# Substitutions in a nanobody against CutA

The target is the archaeal divalent-cation tolerance protein CutA.

Target sequence: MVGGIWIVQTTLPGDWLEPYVGEWSSSLVQAGLAACVQRNRVTSVFLWDGAMESSEEWRVQIKTSGTKKDELVEAILNEHPYETPQIASWEAETTTDYAGWVEG

Starting nanobody, numbered sequentially along the chain: EVQLVESGGGVVQPGGSLRLSCAASGFPVRKANLYWYRQAAGIERELIASISVTGEIEYVDSVKGRFTISRDNSENTMYLQMNSLRAEDTGLYYCAAEKYTIRGITILYWGQGTLVTVSS

In silico complex, binder last:
Amino acid sequence: MVGGIWIVQTTLPGDWLEPYVGEWSSSLVQAGLAACVQRNRVTSVFLWDGAMESSEEWRVQIKTSGTKKDELVEAILNEHPYETPQIASWEAETTTDYAGWVEG
Amino acid sequence: EVQLVESGGGVVQPGGSLRLSCAASGFPVRKANLYWYRQAAGIERELIASISVTGEIEYVDSVKGRFTISRDNSENTMYLQMNSLRAEDTGLYYCAAEKYTIRGITILYWGQGTLVTVSS
Repeated sequence: MVGGIWIVQTTLPGDWLEPYVGEWSSSLVQAGLAACVQRNRVTSVFLWDGAMESSEEWRVQIKTSGTKKDELVEAILNEHPYETPQIASWEAETTTDYAGWVEG
Repeated sequence: EVQLVESGGGVVQPGGSLRLSCAASGFPVRKANLYWYRQAAGIERELIASISVTGEIEYVDSVKGRFTISRDNSENTMYLQMNSLRAEDTGLYYCAAEKYTIRGITILYWGQGTLVTVSS
């Protein structure tokens, strides 16, 4: 592996129907901020107001370039339904051809 | 501070129209699930219309075709257009907002209500 990309991850409410999650995801690609967005169901466990909570969510994983990452994170913050969304990102090694495709 | 303030209630004849407003502060309405409830004397509050964060709209059967929920994100306000009003529509009308916090947890906020009286 000889290239790099950025992975950005967030979650969306589990009570959203899949087409709505798809539309939310597609807007990031349409805006040129993401090359690919993948989603899957997860169960999140956390403390809230002193109690253990468990929520169903959509995990959304986004592949983007280093040059677009900061604008992508800002777009996610602006369009996110949560007051305090989980957003985590990391740089990932990949193949030269895939990195080139993500860069566009 | 989250606040919801209803207005537009009043006295109207059967068949008349009213437009209720719910002005929100402390959060953008585009990021909340929004609801109208009504409460007739002596009974529990009833959900009558909703508009979700994603724009999905639902009505209870008794108001379908007569009432229209909408929101104006630039004014941070939700509306309920009520047409063809009937005596049974008389009651206290509340707006409510379901605001997401983290990981899908929501907090429900209520307005103080606005009175609608339909009488001949």

Nothing here is measured in a laboratory: all structures and outcomes are computed predictions.

## The CDR3 loop

The first mutant carries Gly104Ile in the binder's CDR3, and the predicted outcome for engagement of the target is essentially no change. Gly104 hydrogen-bonds through its backbone to target Tyr82, whereas isoleucine lies against target Phe46, Ser55 and Tyr82. Nearby contacts shift: binder Arg103 trades a backbone hydrogen bond to target Ser55 for one to Thr84, and binder Tyr100 loses its bond to target Asp15. Gains and losses may cancel. The parent sequence, meaning the best design so far, keeps glycine.

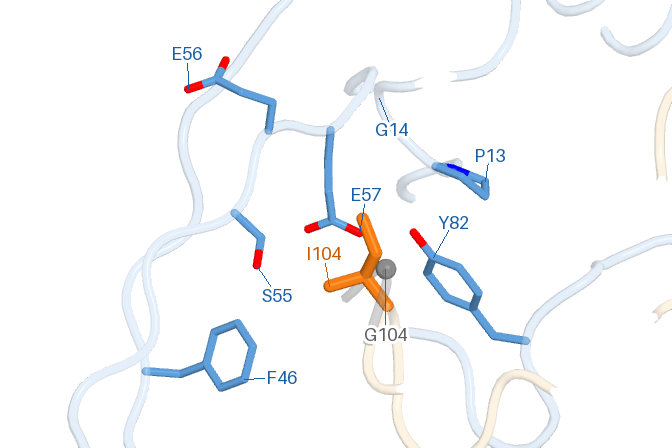
Gly104Ile, with the old residue in gray, the new side chain in orange and target residues, including Phe46, Ser55 and Tyr82, in blue. In every panel, a dashed line is a polar contact in that particular model; the text goes by what most predictions agree on, which may be fewer bonds.

Engineered into the parent sequence, Tyr100Asn is predicted to loosen binding. The tyrosine rests against target Pro13, Pro81 and Tyr82, hydrogen-bonds to Asp15, and pairs its backbone with that of Glu83. The mutant cannot be placed reliably on the target, so its contacts are unknown, but a small amide is plausibly a poor replacement for a ring among prolines and another aromatic. Tyrosine stays.

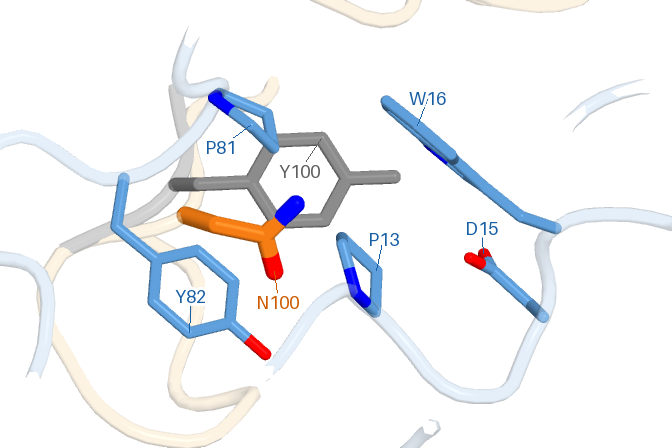
Tyr100Asn beside target Pro13, Asp15, Pro81 and Tyr82.

For Ile102Val, the computed effect on binding is negligible. Valine is one carbon shorter but still reaches target Trp48, which suggests that either branched hydrophobic side chain serves. Neighboring binder Arg103 loses its salt bridge to target Glu57 and its contact with Gln86 at no evident cost. The substitution is not carried forward.

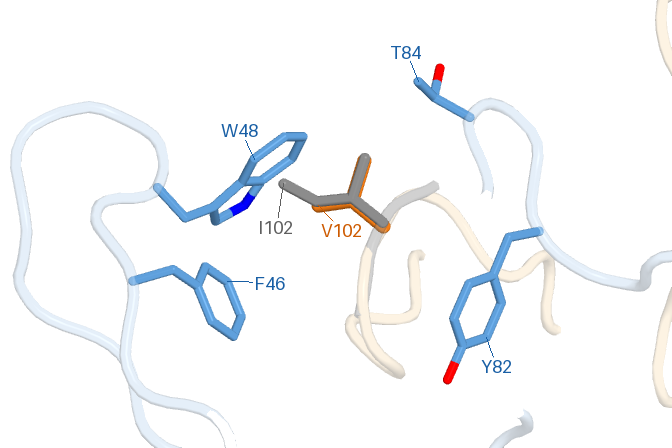
Ile102Val with target Phe46, Trp48, Tyr82 and Thr84.

The Lys99Arg mutant's predicted affinity stays about level with that of the parent sequence. Lysine forms a salt bridge with target Glu83, while arginine, despite its matching charge, only grazes that residue. This ion pair therefore seems to contribute little, as is common where water competes for the charges. Lys99 remains.

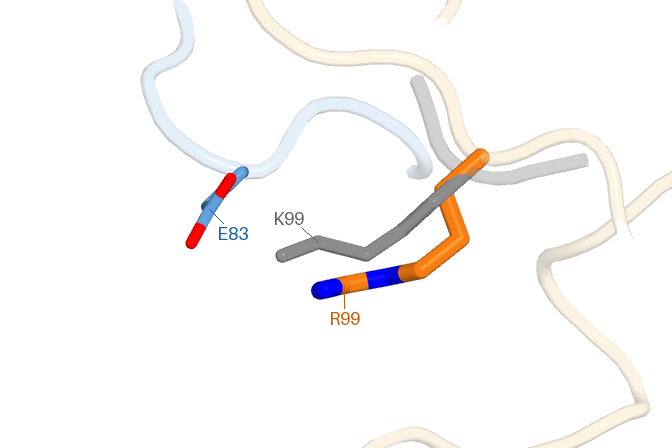
Lys99Arg next to target Glu83.

## CDR2 at target Trp16 and Tyr20

Thr54Pro is expected to leave the binder holding the target more tightly. Both residues sit against target Trp16 and Tyr20. Elsewhere, binder Lys31 gains a hydrogen bond to the backbone of target Asn78, and binder Glu56 loses one to target Tyr20. Proline's nonpolar ring may suit the aromatic surface better than a hydroxyl does, and it may also stiffen CDR2. Pro54 enters the parent sequence.

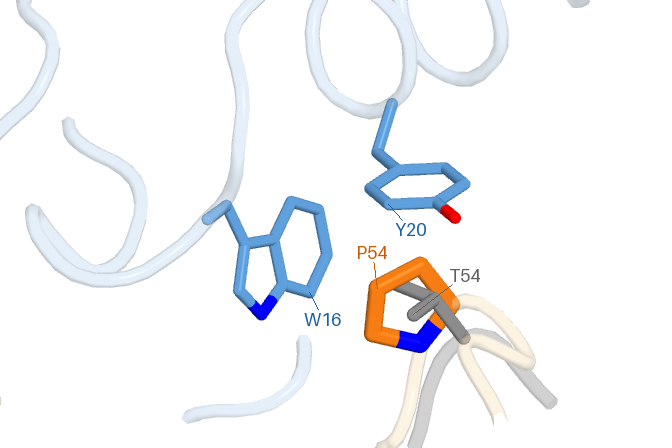
Thr54Pro against target Trp16 and Tyr20.

## CDR3 between target Trp48 and the Tyr82 loop

The predicted outcome of Thr101Ile is an improvement in binding. Old and new residues alike touch target Trp48 and form main-chain hydrogen bonds with target Glu83 and Thr84, so the contacts alone do not explain the gain. One reading is that isoleucine keeps threonine's beta branch, which favors an extended backbone, while offering a more hydrophobic surface. Ile101 is carried forward.

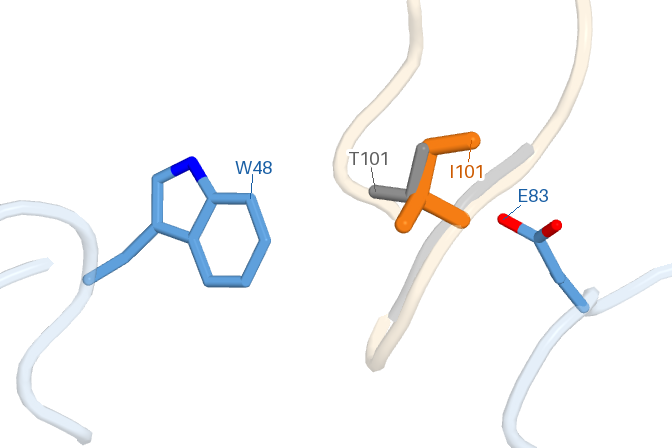
Thr101Ile with target Trp48 and Glu83.

Introduced together, Tyr100Asn and Gly104Phe greatly loosen modelled binding. In the parent sequence, Tyr100 lies among target Pro13, Pro81 and Tyr82, and the Gly104 backbone bonds to that same Tyr82. No dependable binding arrangement emerges for the mutant. Tyr100Asn is already unfavorable alone in an earlier background, and a bulky ring at 104 may add to the damage, though it is not tested separately. Neither is kept.

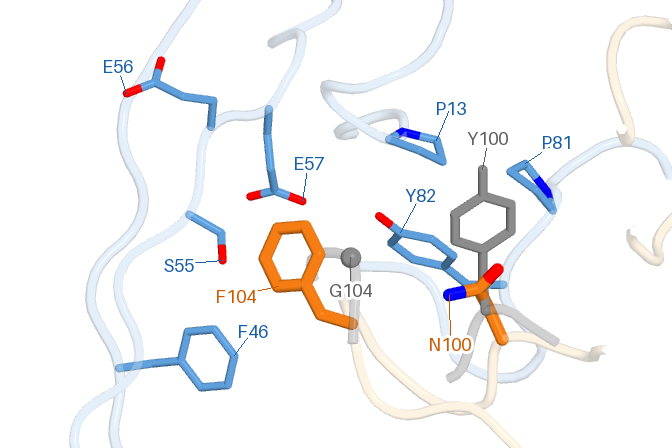
Tyr100Asn and Gly104Phe among target Pro13, Phe46, Ser55, Pro81 and Tyr82.

For Ile105Leu, the prediction is no appreciable effect on binding. Leucine meets target Phe46, Trp48 and Glu53 just as isoleucine does, although binder Lys31 loses its hydrogen bond to the backbone of target Leu77. This largely aromatic patch appears indifferent to where the side chain branches. The parent sequence retains Ile105.

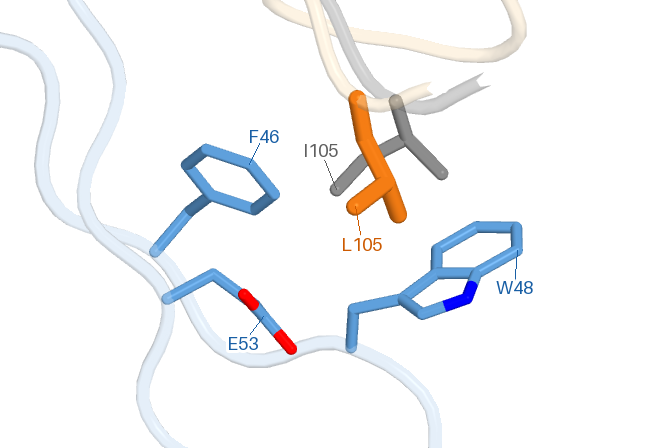
Ile105Leu against target Phe46, Trp48 and Glu53.

## Contacts across CDR1, CDR2 and CDR3

With Arg30Phe in CDR1 and Arg103His in CDR3, predicted affinity rises above that of the parent sequence. Arg30 has a salt bridge to target Glu79 and a hydrogen bond to the Asn78 backbone, while Phe30 makes no lasting contact. His103 preserves arginine's contact with target Phe46 and its backbone bond to Ser55. It replaces the salt bridge to target Glu57 with a hydrogen bond and fits against both Glu57 and Gln86. A snug fit of the compact ring is a possible explanation, but neither substitution is isolated, so the credit belongs to the pair. Both join the parent sequence.

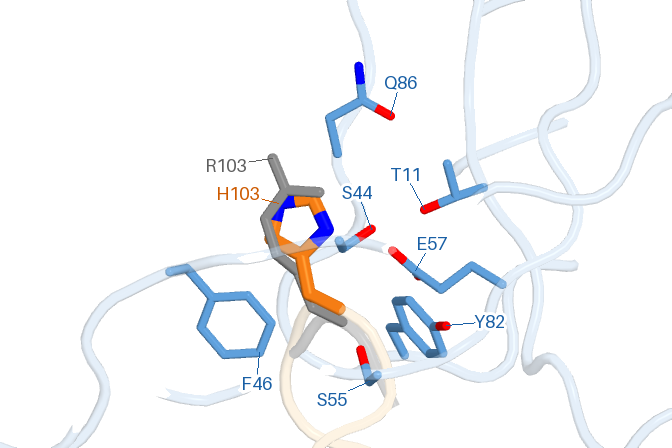
Arg103His with target Phe46, Ser55, Glu57 and Gln86.

Pro54Thr combined with Ile102Pro is expected to leave the binder holding the target far less tightly. Position 54 still touches target Trp16 and Tyr20, and position 102 still touches target Trp48 and Thr84. However, binder Ile101 loses its main-chain hydrogen bonds with target Glu83 and Thr84. Proline lacks an amide hydrogen and restricts backbone angles, so it may disrupt this pairing, while the return to threonine undoes an earlier gain. The pair is dropped.

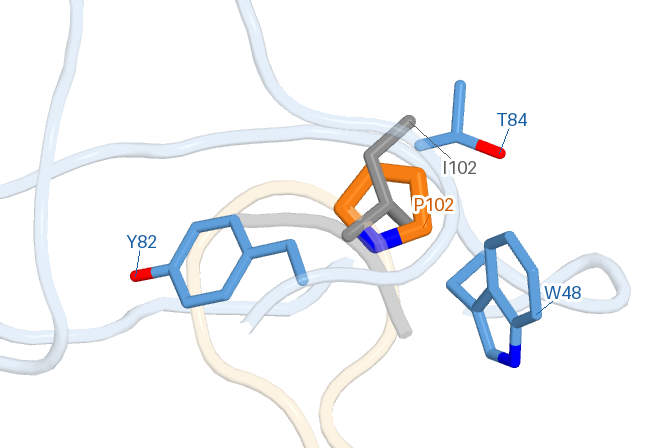
Ile102Pro near target Trp48, Tyr82 and Thr84.

## CDR3 along target Pro81 to Thr84

The computed outcome of Tyr100Ile with Ile101Tyr is a large loss of binding. Ile100 keeps the contact with target Tyr82 and the backbone bond to Glu83, but no longer reaches Pro13, Asp15 or Pro81. Tyr101 leans on target Glu83 instead of pairing with the backbone of Glu83 and Thr84, and binder Gly104 loses its bond to target Tyr82. Both side-chain fit and backbone alignment seem to suffer, though each substitution's share is unknown. Neither is retained.

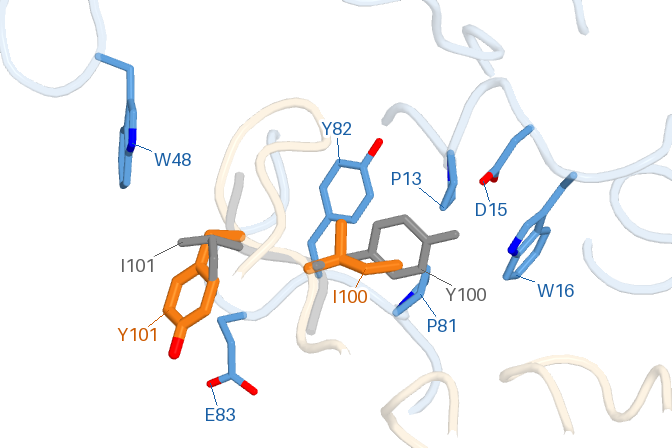
Tyr100Ile and Ile101Tyr with target Pro13, Asp15, Trp48, Pro81, Tyr82 and Glu83.

Built into the parent sequence, Ile101Arg and Ile102Val are predicted to loosen binding. Arg101 touches target Trp48 and forms a salt bridge with Glu83, but lacks isoleucine's main-chain bonds to Glu83 and Thr84. Val102 keeps target Trp48 and loses Thr84. Since Ile102Val alone is neutral in an earlier background, arginine is the likelier cause, suggesting that an ion pair does not make up for lost backbone pairing. Both isoleucines stay.

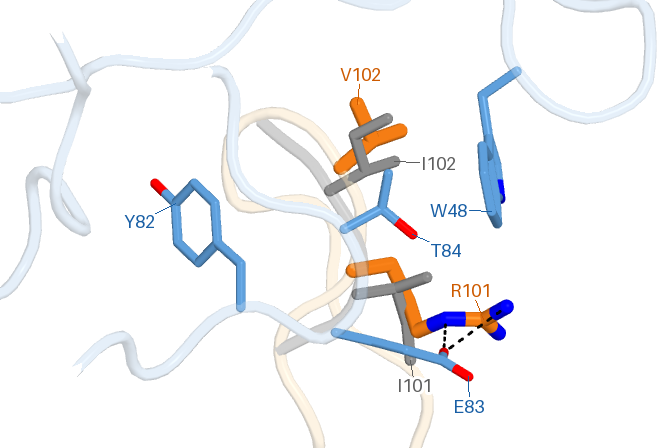
Ile101Arg and Ile102Val beside target Trp48, Tyr82, Glu83 and Thr84.

For Tyr100Thr, the modelled effect on binding is unfavorable. Threonine retains the contact with target Tyr82 and the backbone bond to Glu83, but gives up Pro13, Pro81 and the hydrogen bond to Asp15. Like isoleucine, it appears too short to span the site that tyrosine fills, and it is not adopted.

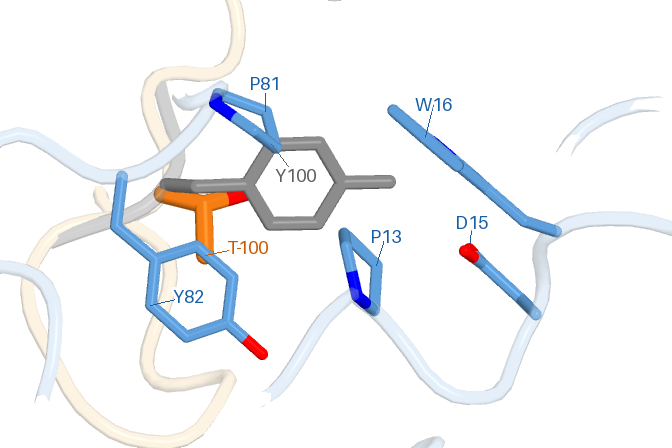
Tyr100Thr with target Pro13, Asp15, Pro81 and Tyr82.

The Tyr100Trp mutant's predicted affinity sinks below that of the parent sequence. Tryptophan keeps target Pro13, Pro81, Tyr82 and the backbone bond to Glu83, and even adds Trp16, yet the hydrogen bond to Asp15 is gone. Taken with the smaller replacements, this suggests that the site favors tyrosine's particular combination of ring size and terminal hydroxyl. Tyr100 is kept.

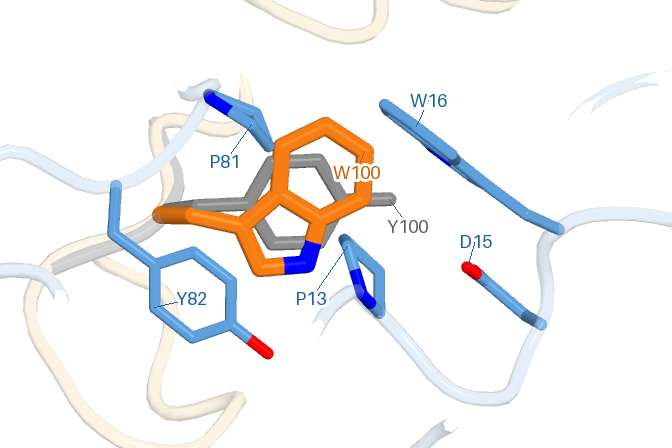
Tyr100Trp among target Pro13, Asp15, Trp16, Pro81 and Tyr82.

On its own, Ile102Pro is expected to leave the binder less tightly bound. Proline touches target Trp48 but not Thr84, and binder Ile101 again loses its main-chain bonds to target Glu83 and Thr84. This ties the backbone disruption to Pro102. The loss is smaller than with Pro54Thr added, consistent with a separate benefit from binder Pro54. Ile102 remains.

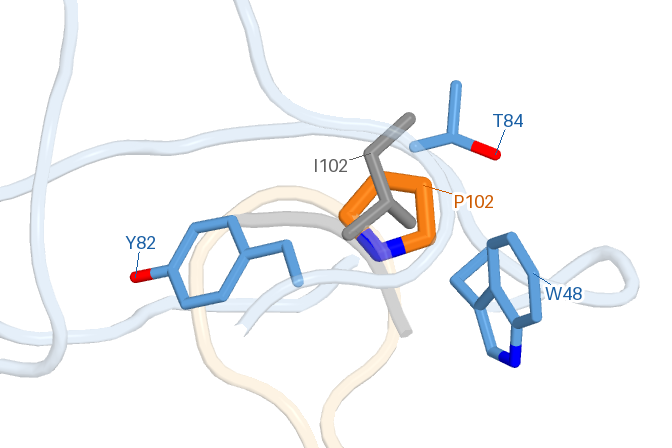
Ile102Pro with target Trp48, Tyr82 and Thr84.

## The interface margins in CDR1 and CDR2

The predicted outcome of Phe30Ser with Ser52Lys is a loss of binding. Neither position holds a persistent contact with the target, before or after. Within CDR2, Pro54 loses target Trp16 while Val53 gains target Tyr20. An indirect change in loop shape is possible, but the contacts neither explain the result clearly nor assign it to one substitution. The parent sequence is unchanged.

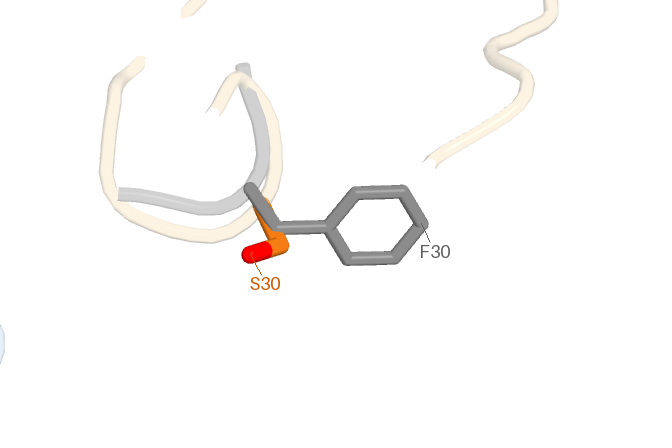
Phe30Ser, with no target residue close enough to be drawn.

## CDR3 at target Phe46 and Glu57

Placed in the parent sequence, His103Tyr roughly preserves predicted binding. Tyrosine keeps the contacts with target Phe46 and Gln86 and the backbone bond to Ser55, but loses histidine's interactions with Glu57. A hydrogen bond to that glutamate thus seems dispensable when a ring occupies the site. His103 stays.

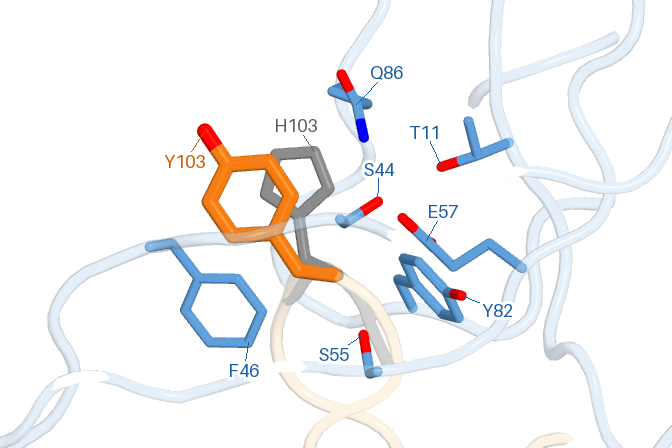
His103Tyr with target Phe46, Ser55, Glu57 and Gln86.

For His103Asp, the computed effect on binding is strongly unfavorable. Aspartate still touches target Phe46 and keeps the backbone bond to Ser55, but it loses Gln86 and places a carboxylate close to that of Glu57. Because tyrosine gives up the Glu57 bond without evident harm, charge repulsion is the likelier explanation, perhaps compounded by loss of the ring. The substitution is rejected.

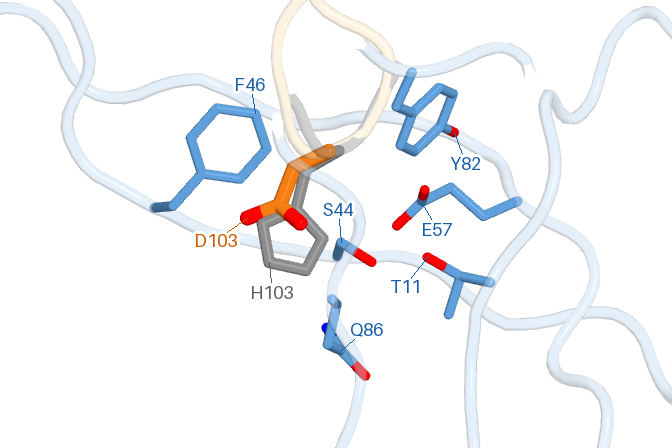
His103Asp with target Phe46, Glu57 and Gln86.

## The whole interface

The best design of the series carries Arg30Phe, Thr54Pro, Thr101Ile and Arg103His. Its predicted binding is far better than that of the starting nanobody, and its interface is modelled with moderate confidence.

Final sequence: EVQLVESGGGVVQPGGSLRLSCAASGFPVFKANLYWYRQAAGIERELIASISVPGEIEYVDSVKGRFTISRDNSENTMYLQMNSLRAEDTGLYYCAAEKYIIHGITILYWGQGTLVTVSS

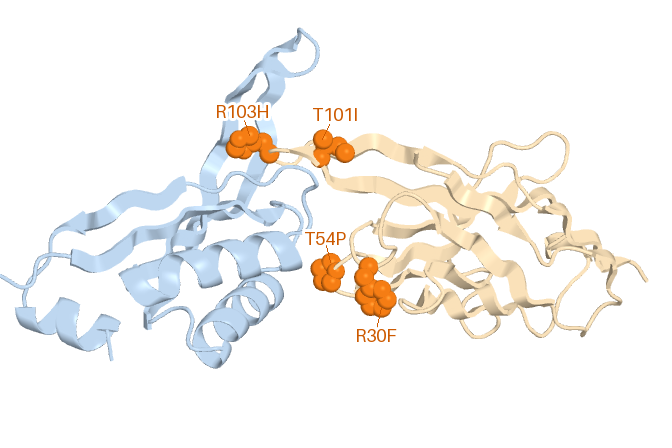
The final complex, with CutA in pale blue, the nanobody in pale orange and the side chains that differ from the start as orange spheres.

The predictions favor an interface carried mainly by CDR3. Binder position 100 prefers tyrosine, with its ring against target Pro13, Pro81 and Tyr82 and a hydrogen bond to Asp15. Isoleucine is favored at 101, with its backbone paired to target Glu83 and Thr84. Branched hydrophobic residues suit 102 and 105 beside target Trp48, and glycine suffices at 104, where isoleucine is also tolerated. Position 103 accepts a histidine or tyrosine ring against target Phe46 and Gln86. Outside CDR3, proline at 54 is favored against target Trp16 and Tyr20, while the evidence for binder Phe30 comes only from paired substitutions.

The predictions disfavor replacing binder Tyr100, even with a larger aromatic, and placing a negative charge at 103 next to target Glu57. They also disfavor changes that break the backbone pairing at 101, as seen with proline at 102 and in the mutants carrying arginine or tyrosine at 101. Against this target, close side-chain fit and intact main-chain hydrogen bonds appear to matter more than salt bridges.